Scientist: Here is the chemical problem. The target is a DUF3140 domain-containing protein from Streptomyces, or perhaps one domain of it. The site offers a greasy, partly aromatic patch ringed by charges of both signs, many of them arginines. A binder has to bury oily side chains there without stranding a charge or facing like with like. The binder is a nanobody, and both chains are numbered sequentially from their first residue.

Target sequence: MSGIDAGELDTLWAEFRGVVNMTSHELSAWLRTAGGDPGRTHGRGVLAILRKRRIDLTAEDVRLMREVLATVRSATATGGAGAGVGERRYRLMSLGHDPLR
Starting nanobody: QVQLQESGGGLVQPGGSLRLSCAASGSTIRSITVGWYRQDPGKGRELVALIFTSGRTFYAGSVKGRFTISRDNAKNTVYLEMSSLKPEDTAVYYCNAILIRNPDDAYDFWGQGTQVTVSS

A model of the two together, with the target as the first chain:
Amino acid sequence: MSGIDAGELDTLWAEFRGVVNMTSHELSAWLRTAGGDPGRTHGRGVLAILRKRRIDLTAEDVRLMREVLATVRSATATGGAGAGVGERRYRLMSLGHDPLR
Amino acid sequence: QVQLQESGGGLVQPGGSLRLSCAASGSTIRSITVGWYRQDPGKGRELVALIFTSGRTFYAGSVKGRFTISRDNAKNTVYLEMSSLKPEDTAVYYCNAILIRNPDDAYDFWGQGTQVTVSS
Repeated sequence: MSGIDAGELDTLWAEFRGVVNMTSHELSAWLRTAGGDPGRTHGRGVLAILRKRRIDLTAEDVRLMREVLATVRSATATGGAGAGVGERRYRLMSLGHDPLR
Repeated sequence: QVQLQESGGGLVQPGGSLRLSCAASGSTIRSITVGWYRQDPGKGRELVALIFTSGRTFYAGSVKGRFTISRDNAKNTVYLEMSSLKPEDTAVYYCNAILIRNPDDAYDFWGQGTQVTVSS
């Protein structure tokens, strides 16, 4: 995979760390709850990334960071008001992003 | 070993209020994440409210604005204040504690449950 250069990775890393606004302790606890839905979440992968330095990131980590950013941006673009807010919050918190923070 | 004891359940009319208590022993509630779950007959347990060690809270959409979770460190107890109760809130309510030693070393502890019945 030759698709990411150092500048692109720096940008991705900064954006990811800005979007993941839960601490690793909070995310770890959340993923153990019934709300954390372990069957459809990449939350453990996010948790692992939070412990790495940029130089230790793998290709799998890059794919996950891109996916998390896309998911959060898509959810933000559709707005957060109304009846579906709680379920959307569950899904985003399982990625380390609490939209009500 | 964390042990949890719930209390405060009972029978209440619609629109009424109850306060559930979850008294902890074996660890300080300051260092554990505590949640309230409820279980309808024939269904799995669903998360109602959560309080993280940081003090940040979470509420299920069905109870937001009506229920409040809080922590009293001096009494080593977590509370669930329930107001504007509805028949749909009828369930056994369970207290859950999550103790995290490190990222891959976390444990769940459960109380025995307390019945809440909302009926006219």

Colleague: One caution first. Everything here is computed, structures and outcomes alike: the predictions come from a model's own rating of the interface, and nothing has been measured. In the starting model, the binder's Phe52, Phe58 and Leu50, all in or beside CDR2, cover the target's Trp30. CDR3 lies along the target's Ala29 and Arg32.

Scientist: Start with a triple mutant. Suppose Arg56 to Glu and Phe58 to Met, both in CDR2, and Ala106 to Asp in CDR3 were introduced into the binder. What would happen to its binding?

Colleague: It would probably weaken, and by a lot, so the starting design remains the incumbent. Arg56 forms salt bridges with the target's Glu26 and Asp98, Phe58 covers Trp30, Arg89, Tyr90 and Met93, and Ala106 touches Arg32. In the mutant, the model can't place the new side chains reliably. Glu56 would probably repel those two target acids, but the three mutations aren't separated.

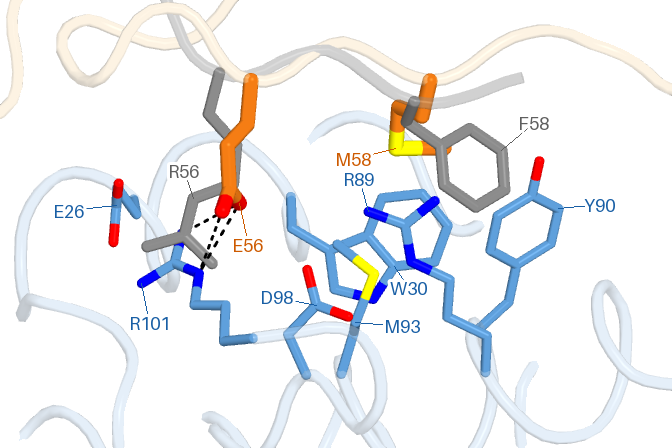
Close-up of Arg56 to Glu and Phe58 to Met, old side chains gray and new ones orange, with target residues Glu26, Trp30, Arg89, Tyr90, Met93, Asp98 and Arg101 in blue. These views use one predicted model apiece and draw its polar contacts as dashes; the text follows the consensus of the predictions, so the two can differ.

Scientist: Hey, Phe52 to Leu, in CDR2: good idea or bad idea for binding?

Colleague: Bad idea; predicted binding drops sharply, and the incumbent stays. Phe52 sits against the target's Glu26, Ala29, Trp30 and Met93. With Leu52 the modelled placement is no longer trustworthy, so there are no new contacts to read. Leucine is still oily, so the likely loss is the broad, flat aromatic ring.

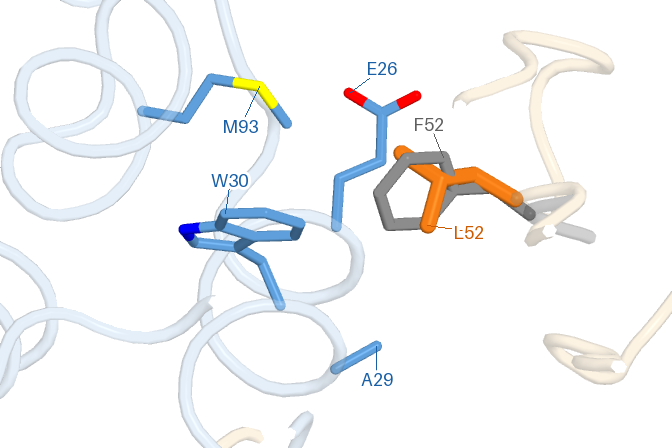
Close-up of Phe52 to Leu, with target residues Glu26, Ala29, Trp30 and Met93.

Scientist: Is Ile100 to Val, in CDR3, a neutral change as far as binding goes?

Colleague: No, it's predicted to be beneficial, and this mutant becomes the incumbent. Val100 keeps all of Ile100's neighbours on the target: His25, Ser28 and Ala29. Nearby, the binder's Pro103 trades Arg51 for Ser24. Perhaps the slightly smaller side chain simply fits this spot with less crowding.

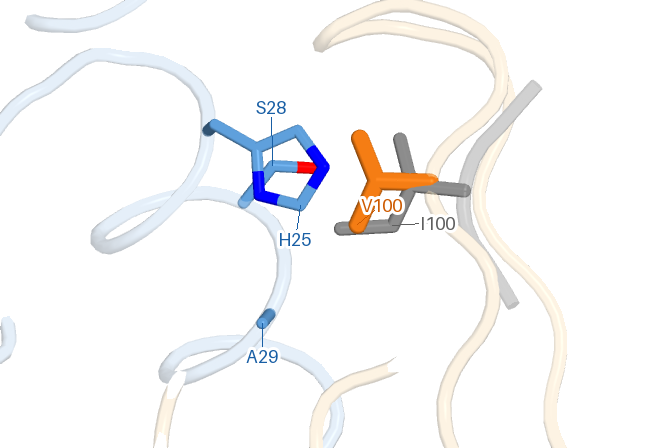
Close-up of Ile100 to Val, with target residues His25, Ser28 and Ala29.

Scientist: In a hypothetical where the incumbent acquires Ser54 to Lys and Phe58 to Leu in CDR2, plus Ala106 to Val in CDR3, which direction would binding move?

Colleague: Upward, most likely, so all three are carried forward. Ser54 gives up a hydrogen bond to the target's Glu26, and Lys54 finds no lasting partner. Leu58 still covers Trp30, Arg89, Tyr90 and Met93. Val106 still lies against Arg32, though the hydrogen bond from the backbone at 106 is gone. Elsewhere, Arg56 gains a side-chain hydrogen bond to the backbone of Asn21 and contact with Asp98, while Pro103 leaves Ser24. Valine's extra oily surface may help, but the gain can't be assigned to any one mutation.

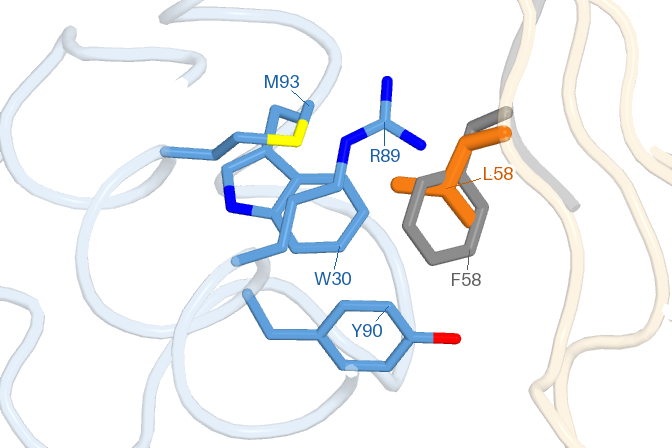
Close-up of Phe58 to Leu, with target residues Trp30, Arg89, Tyr90 and Met93.

Scientist: Would Thr57 to Ile, in CDR2, leave the binder binding the target any differently from the incumbent?

Colleague: No, essentially no differently, by prediction, and the incumbent is kept. Residue 57 holds the target's Arg89 through its own backbone, and that hydrogen bond survives. The side chain probably matters little because it isn't what makes the contact.

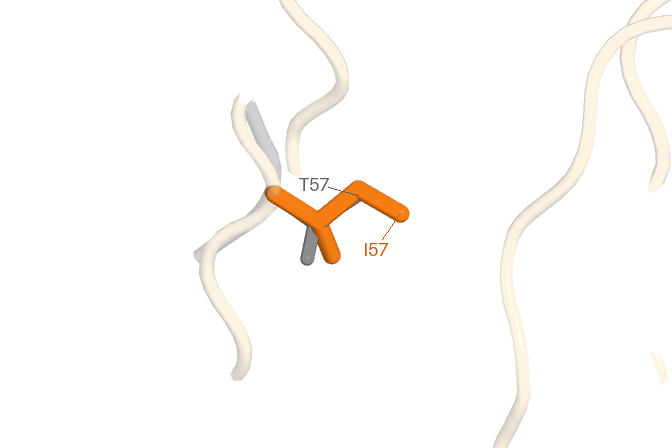
Close-up of Thr57 to Ile, with no target residue close enough to be drawn.

Scientist: Now a mutant that takes two positions back. Suppose Leu58 to Phe, Val100 to Ile and Val106 to Asp were introduced into the binder. What would happen to its binding?

Colleague: It would be expected to weaken badly, so the incumbent stands. Phe58 keeps Trp30 and Tyr90 but loses Arg89 and Met93, and Ile100 loses Ser28. Asp106 gains a hydrogen bond to Ser28 and still touches Arg32. The binder's Tyr37 also loses its hydrogen bond to the backbone of Ala34. The new polar contact apparently doesn't repay the lost packing, though the three mutations can't be told apart.

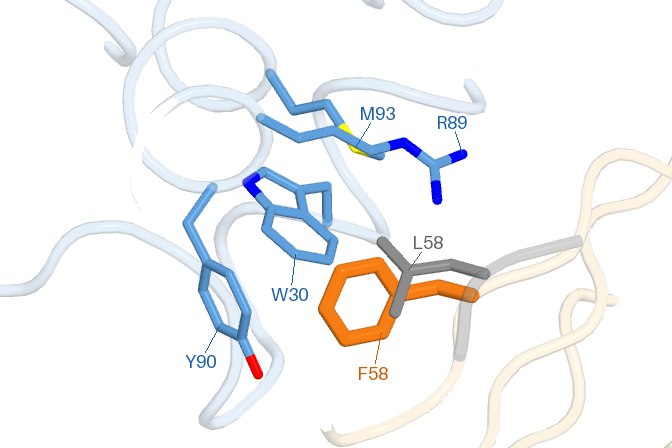
Close-up of Leu58 to Phe, with target residues Trp30, Arg89, Tyr90 and Met93.

Scientist: Hey, Asp108 to Ser, near the end of CDR3: good idea or bad idea for binding?

Colleague: Neither, really. Predicted binding holds steady, and the incumbent doesn't change. Asp108 has a salt bridge with the target's Arg32, whereas Ser108 only grazes it. Arg56 also loses its packing on Asp98. Losing a salt bridge at so little cost suggests this one adds little overall, perhaps because both charges must shed water to pair.

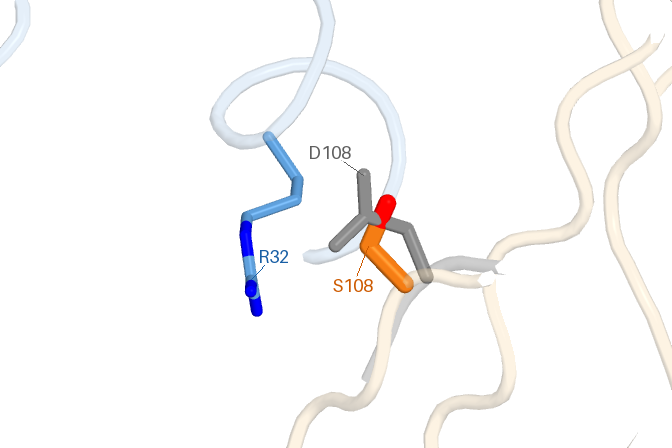
Close-up of Asp108 to Ser, with target residue Arg32.

Scientist: Is the same Asp108 to Ser, now joined by Ile32 to Leu in CDR1 and Tyr59 to Leu in CDR2, a neutral change as far as binding goes?

Colleague: No, the combination is predicted to be beneficial, and it becomes the incumbent. The contacts don't explain why. Residue 32 has no steady target contact before or after, Tyr59 gives up only marginal touches on Arg89 and Tyr90, and Ser108 again grazes Arg32. Since the serine alone changes little, the gain probably needs one or both leucines, but nothing shows which.

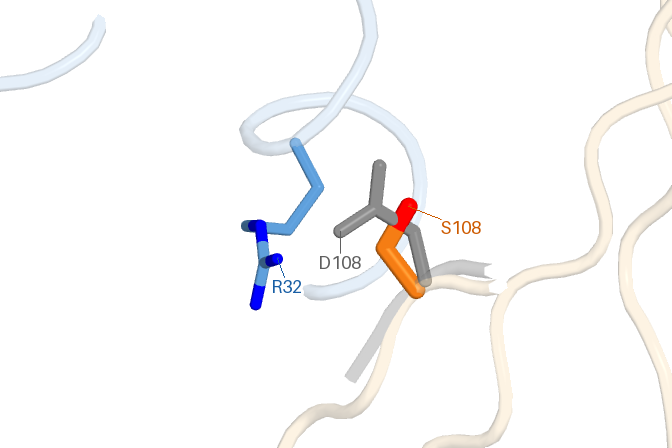
Close-up of Asp108 to Ser, with target residue Arg32.

Scientist: In a hypothetical where the incumbent acquires Phe52 to Tyr, Arg56 to Phe and Leu58 to Arg, all in CDR2, which direction would binding move?

Colleague: Downward, most likely, and a long way, so none of it is kept. Before the change, Phe52 and Leu58 share Trp30 and Met93, while Arg56 pairs with Glu26 and Asp98. Afterwards the model has no dependable position for any of the three. Arg58 would bring a positive charge towards the target's Arg89, a plausible source of repulsion, but the blame can't be divided.

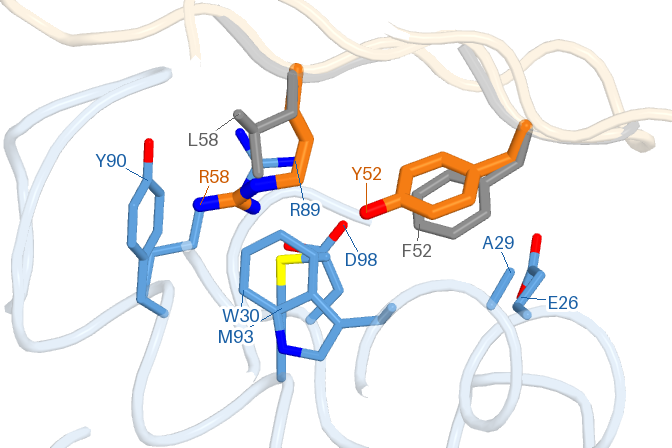
Close-up of Phe52 to Tyr and Leu58 to Arg, laid onto the earlier design's pose, with target residues Glu26, Ala29, Trp30, Arg89, Tyr90, Met93 and Asp98.

Scientist: Would Leu58 to Tyr, Asn102 to Ser and Ser108 to Asp leave the binder binding the target any differently from the incumbent?

Colleague: Yes, more weakly, according to the model, so the incumbent holds. Tyr58 keeps Trp30, Arg89 and Tyr90 but loses Met93. Residue 102 has no steady contact either way. Asp108 regains its salt bridge with Arg32, the binder's Asp104 gains one with the target's Arg44, and Arg56 packs on Glu26. Those extra charge contacts don't rescue the mutant; tyrosine's polar hydroxyl may suit the oily patch less well than leucine.

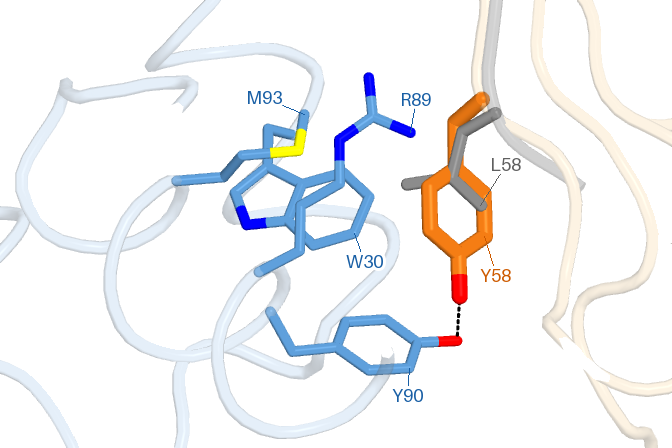
Close-up of Leu58 to Tyr, with target residues Trp30, Arg89, Tyr90 and Met93.

Scientist: Back to the CDR2 aromatic. Suppose Phe52 to Ile were introduced into the binder. What would happen to its binding?

Colleague: It would probably weaken severely, leaving the incumbent in place. Phe52's contacts with Glu26, Ala29, Trp30 and Met93 have no reliable replacement in the model. As with leucine here, an oily but non-aromatic side chain seems not to stand in for the ring.

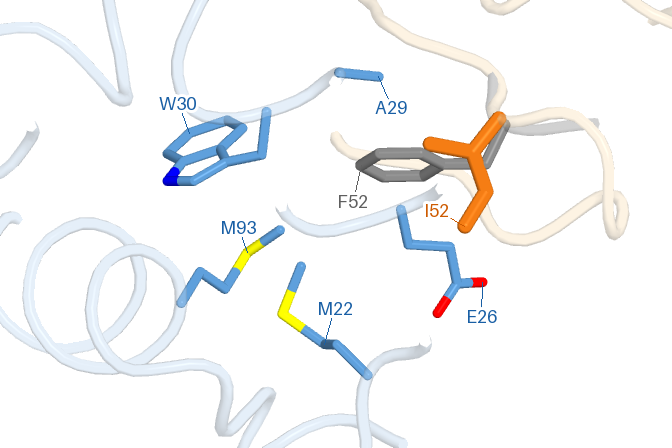
Close-up of Phe52 to Ile, laid onto the earlier design's pose, with target residues Met22, Glu26, Ala29, Trp30 and Met93.

Scientist: Hey, Arg56 to Thr, on its own: good idea or bad idea for binding?

Colleague: Neither; predicted binding stays about level, and the incumbent is retained. That's striking, because Arg56 has salt bridges with Glu26 and Asp98 and a side-chain hydrogen bond to the backbone of Asn21. Thr56 merely brushes Glu26 and Arg101, and Phe52 loses Ala29. One possible reason is that threonine, being uncharged, also avoids arginine's like-charge clash with the target's Arg101.

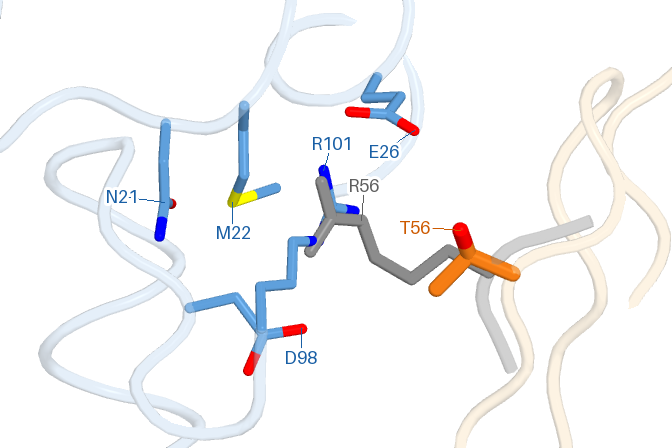
Close-up of Arg56 to Thr, with target residues Asn21, Met22, Glu26, Asp98 and Arg101.

Scientist: Is Leu50 to Glu, at the edge of CDR2, a neutral change as far as binding goes?

Colleague: No, it's predicted to be strongly detrimental, so the incumbent remains. Leu50 packs on the target's Trp30 and Thr33, and the model finds no convincing placement for Glu50. Burying a negative charge against tryptophan, with no positive partner at hand, is a likely cost.

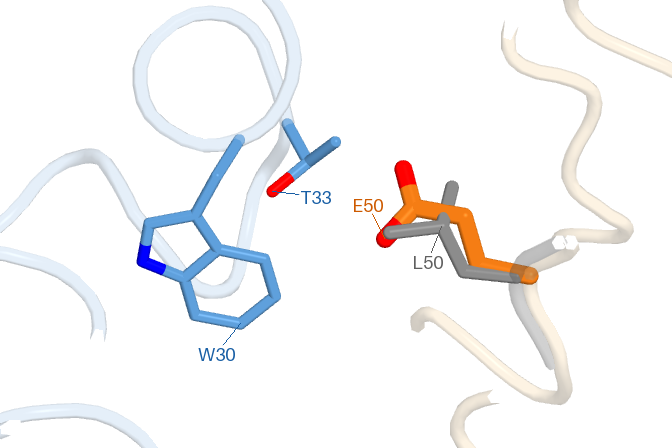
Close-up of Leu50 to Glu, laid onto the earlier design's pose, with target residues Trp30 and Thr33.

Scientist: In a hypothetical where the incumbent acquires Val100 to Glu, which direction would binding move?

Colleague: Downward, most likely, and steeply; the incumbent stays. Yet Glu100 does find partners: a salt bridge with the target's Arg51, a hydrogen bond to Ser28 and packing on His25. In exchange, residue 100 loses its backbone hydrogen bond to His25 and its packing on Ala29. Asp104 loses its own salt bridge with Arg51, and Val106 its backbone hydrogen bond to Arg32. Pro103 does gain Arg51. The new charge pair partly replaces an old one, which probably doesn't pay for the lost oily contact.

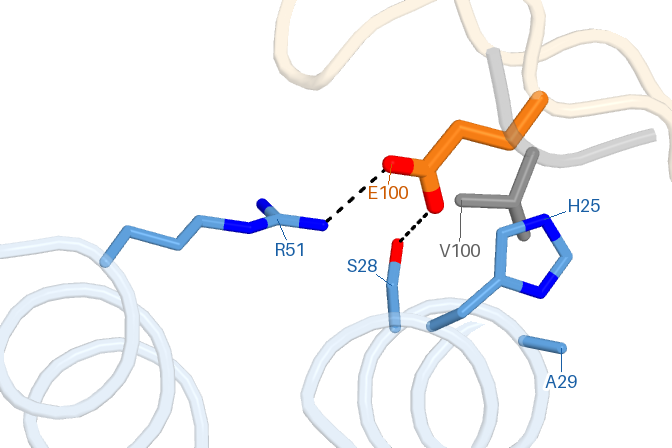
Close-up of Val100 to Glu, with target residues His25, Ser28, Ala29 and Arg51.

Scientist: Would Phe52 to Met, Ile98 to Asp and Val100 to Asn leave the binder binding the target any differently from the incumbent?

Colleague: Yes, far more weakly, the model predicts, and the incumbent is unchanged. Phe52 and Val100 lose the roles already described, and Ile98 had packed on Ala29 and Arg32. None of the replacements is placed with confidence. Two polar side chains where oily ones met Ala29 probably hurt, but no single mutation can be blamed.

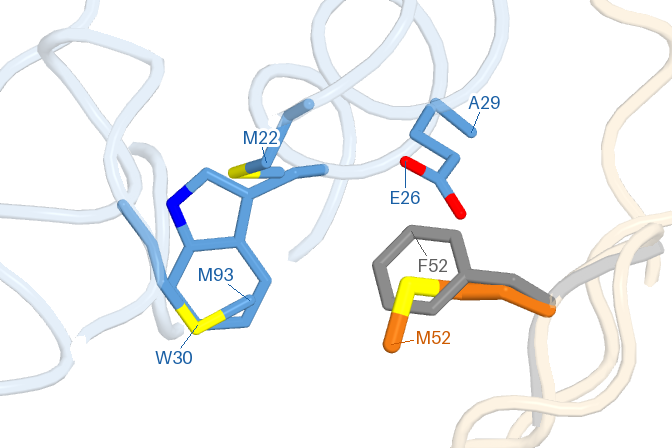
Close-up of Phe52 to Met, laid onto the earlier design's pose, with target residues Met22, Glu26, Ala29, Trp30 and Met93.

Scientist: Suppose Leu50 to Ser, Arg101 to Lys and Val106 to His were introduced into the binder. What would happen to its binding?

Colleague: It would be expected to weaken greatly, so the incumbent survives. Leu50 packs on Trp30 and Thr33, Val106 on Arg32, while Arg101 makes only a passing touch on His25. The model can't settle the new side chains. Serine is small and polar, so it probably covers Trp30 poorly, though the other two mutations may contribute.

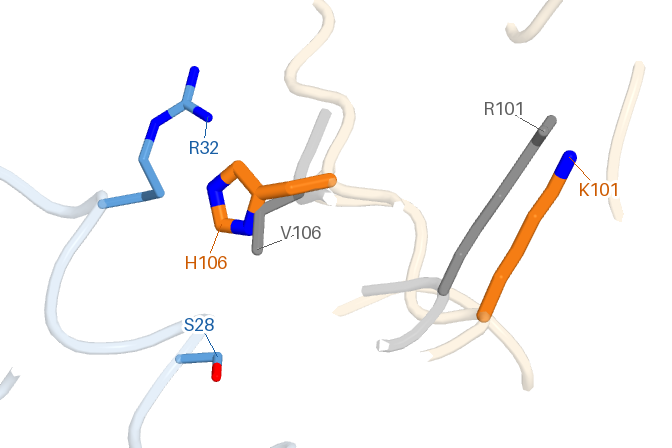
Close-up of Arg101 to Lys and Val106 to His, laid onto the earlier design's pose, with target residues Ser28 and Arg32.

Scientist: So which design comes out on top, and how far has it moved?

Colleague: The incumbent after Ile32 to Leu, Tyr59 to Leu and Asp108 to Ser is the overall best. It also carries Ser54 to Lys, Phe58 to Leu, Ile100 to Val and Ala106 to Val, and it is predicted to bind far better than the start.

Final nanobody: QVQLQESGGGLVQPGGSLRLSCAASGSTIRSLTVGWYRQDPGKGRELVALIFTKGRTLLAGSVKGRFTISRDNAKNTVYLEMSSLKPEDTAVYYCNAILVRNPDDVYSFWGQGTQVTVSS

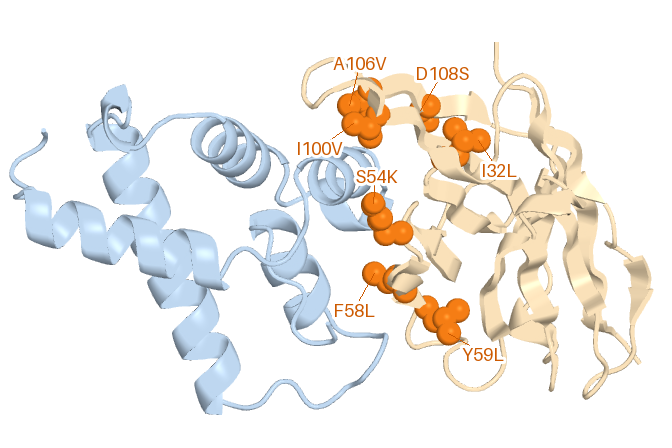
The whole final complex, target pale blue and binder pale orange, with the side chains that differ from the start shown as orange spheres.

Scientist: What does this target want from a binder, then?

Colleague: The predictions favor an oily core around the target's Trp30, Ala29 and Met93. Position 52 wants phenylalanine: leucine and isoleucine each fail alone, and tyrosine and methionine fail in company. Position 50 wants an oily side chain such as leucine; glutamate alone is very costly, and serine appears only in a losing combination. At 58, leucine looks best, but every test there came with other mutations.

Scientist: And CDR3?

Colleague: Position 100 favors a compact, oily valine, slightly smaller than isoleucine; glutamate is a poor choice even with an arginine to pair with. Valine at 106 and isoleucine at 98 look suitable, though neither was tested alone. Leucines at 32 and 59 came with a gain that the contacts don't explain.

Scientist: Where is there freedom, and what should be avoided?

Colleague: Positions 56, 57 and 108 tolerate Arg56 to Thr, Thr57 to Ile and Asp108 to Ser, so the salt bridges at 56 and 108 seem dispensable in the model. The thing to avoid is giving up oily contact in the core for a charge, even when that charge finds a partner. Whether any of these designs really binds is still unknown.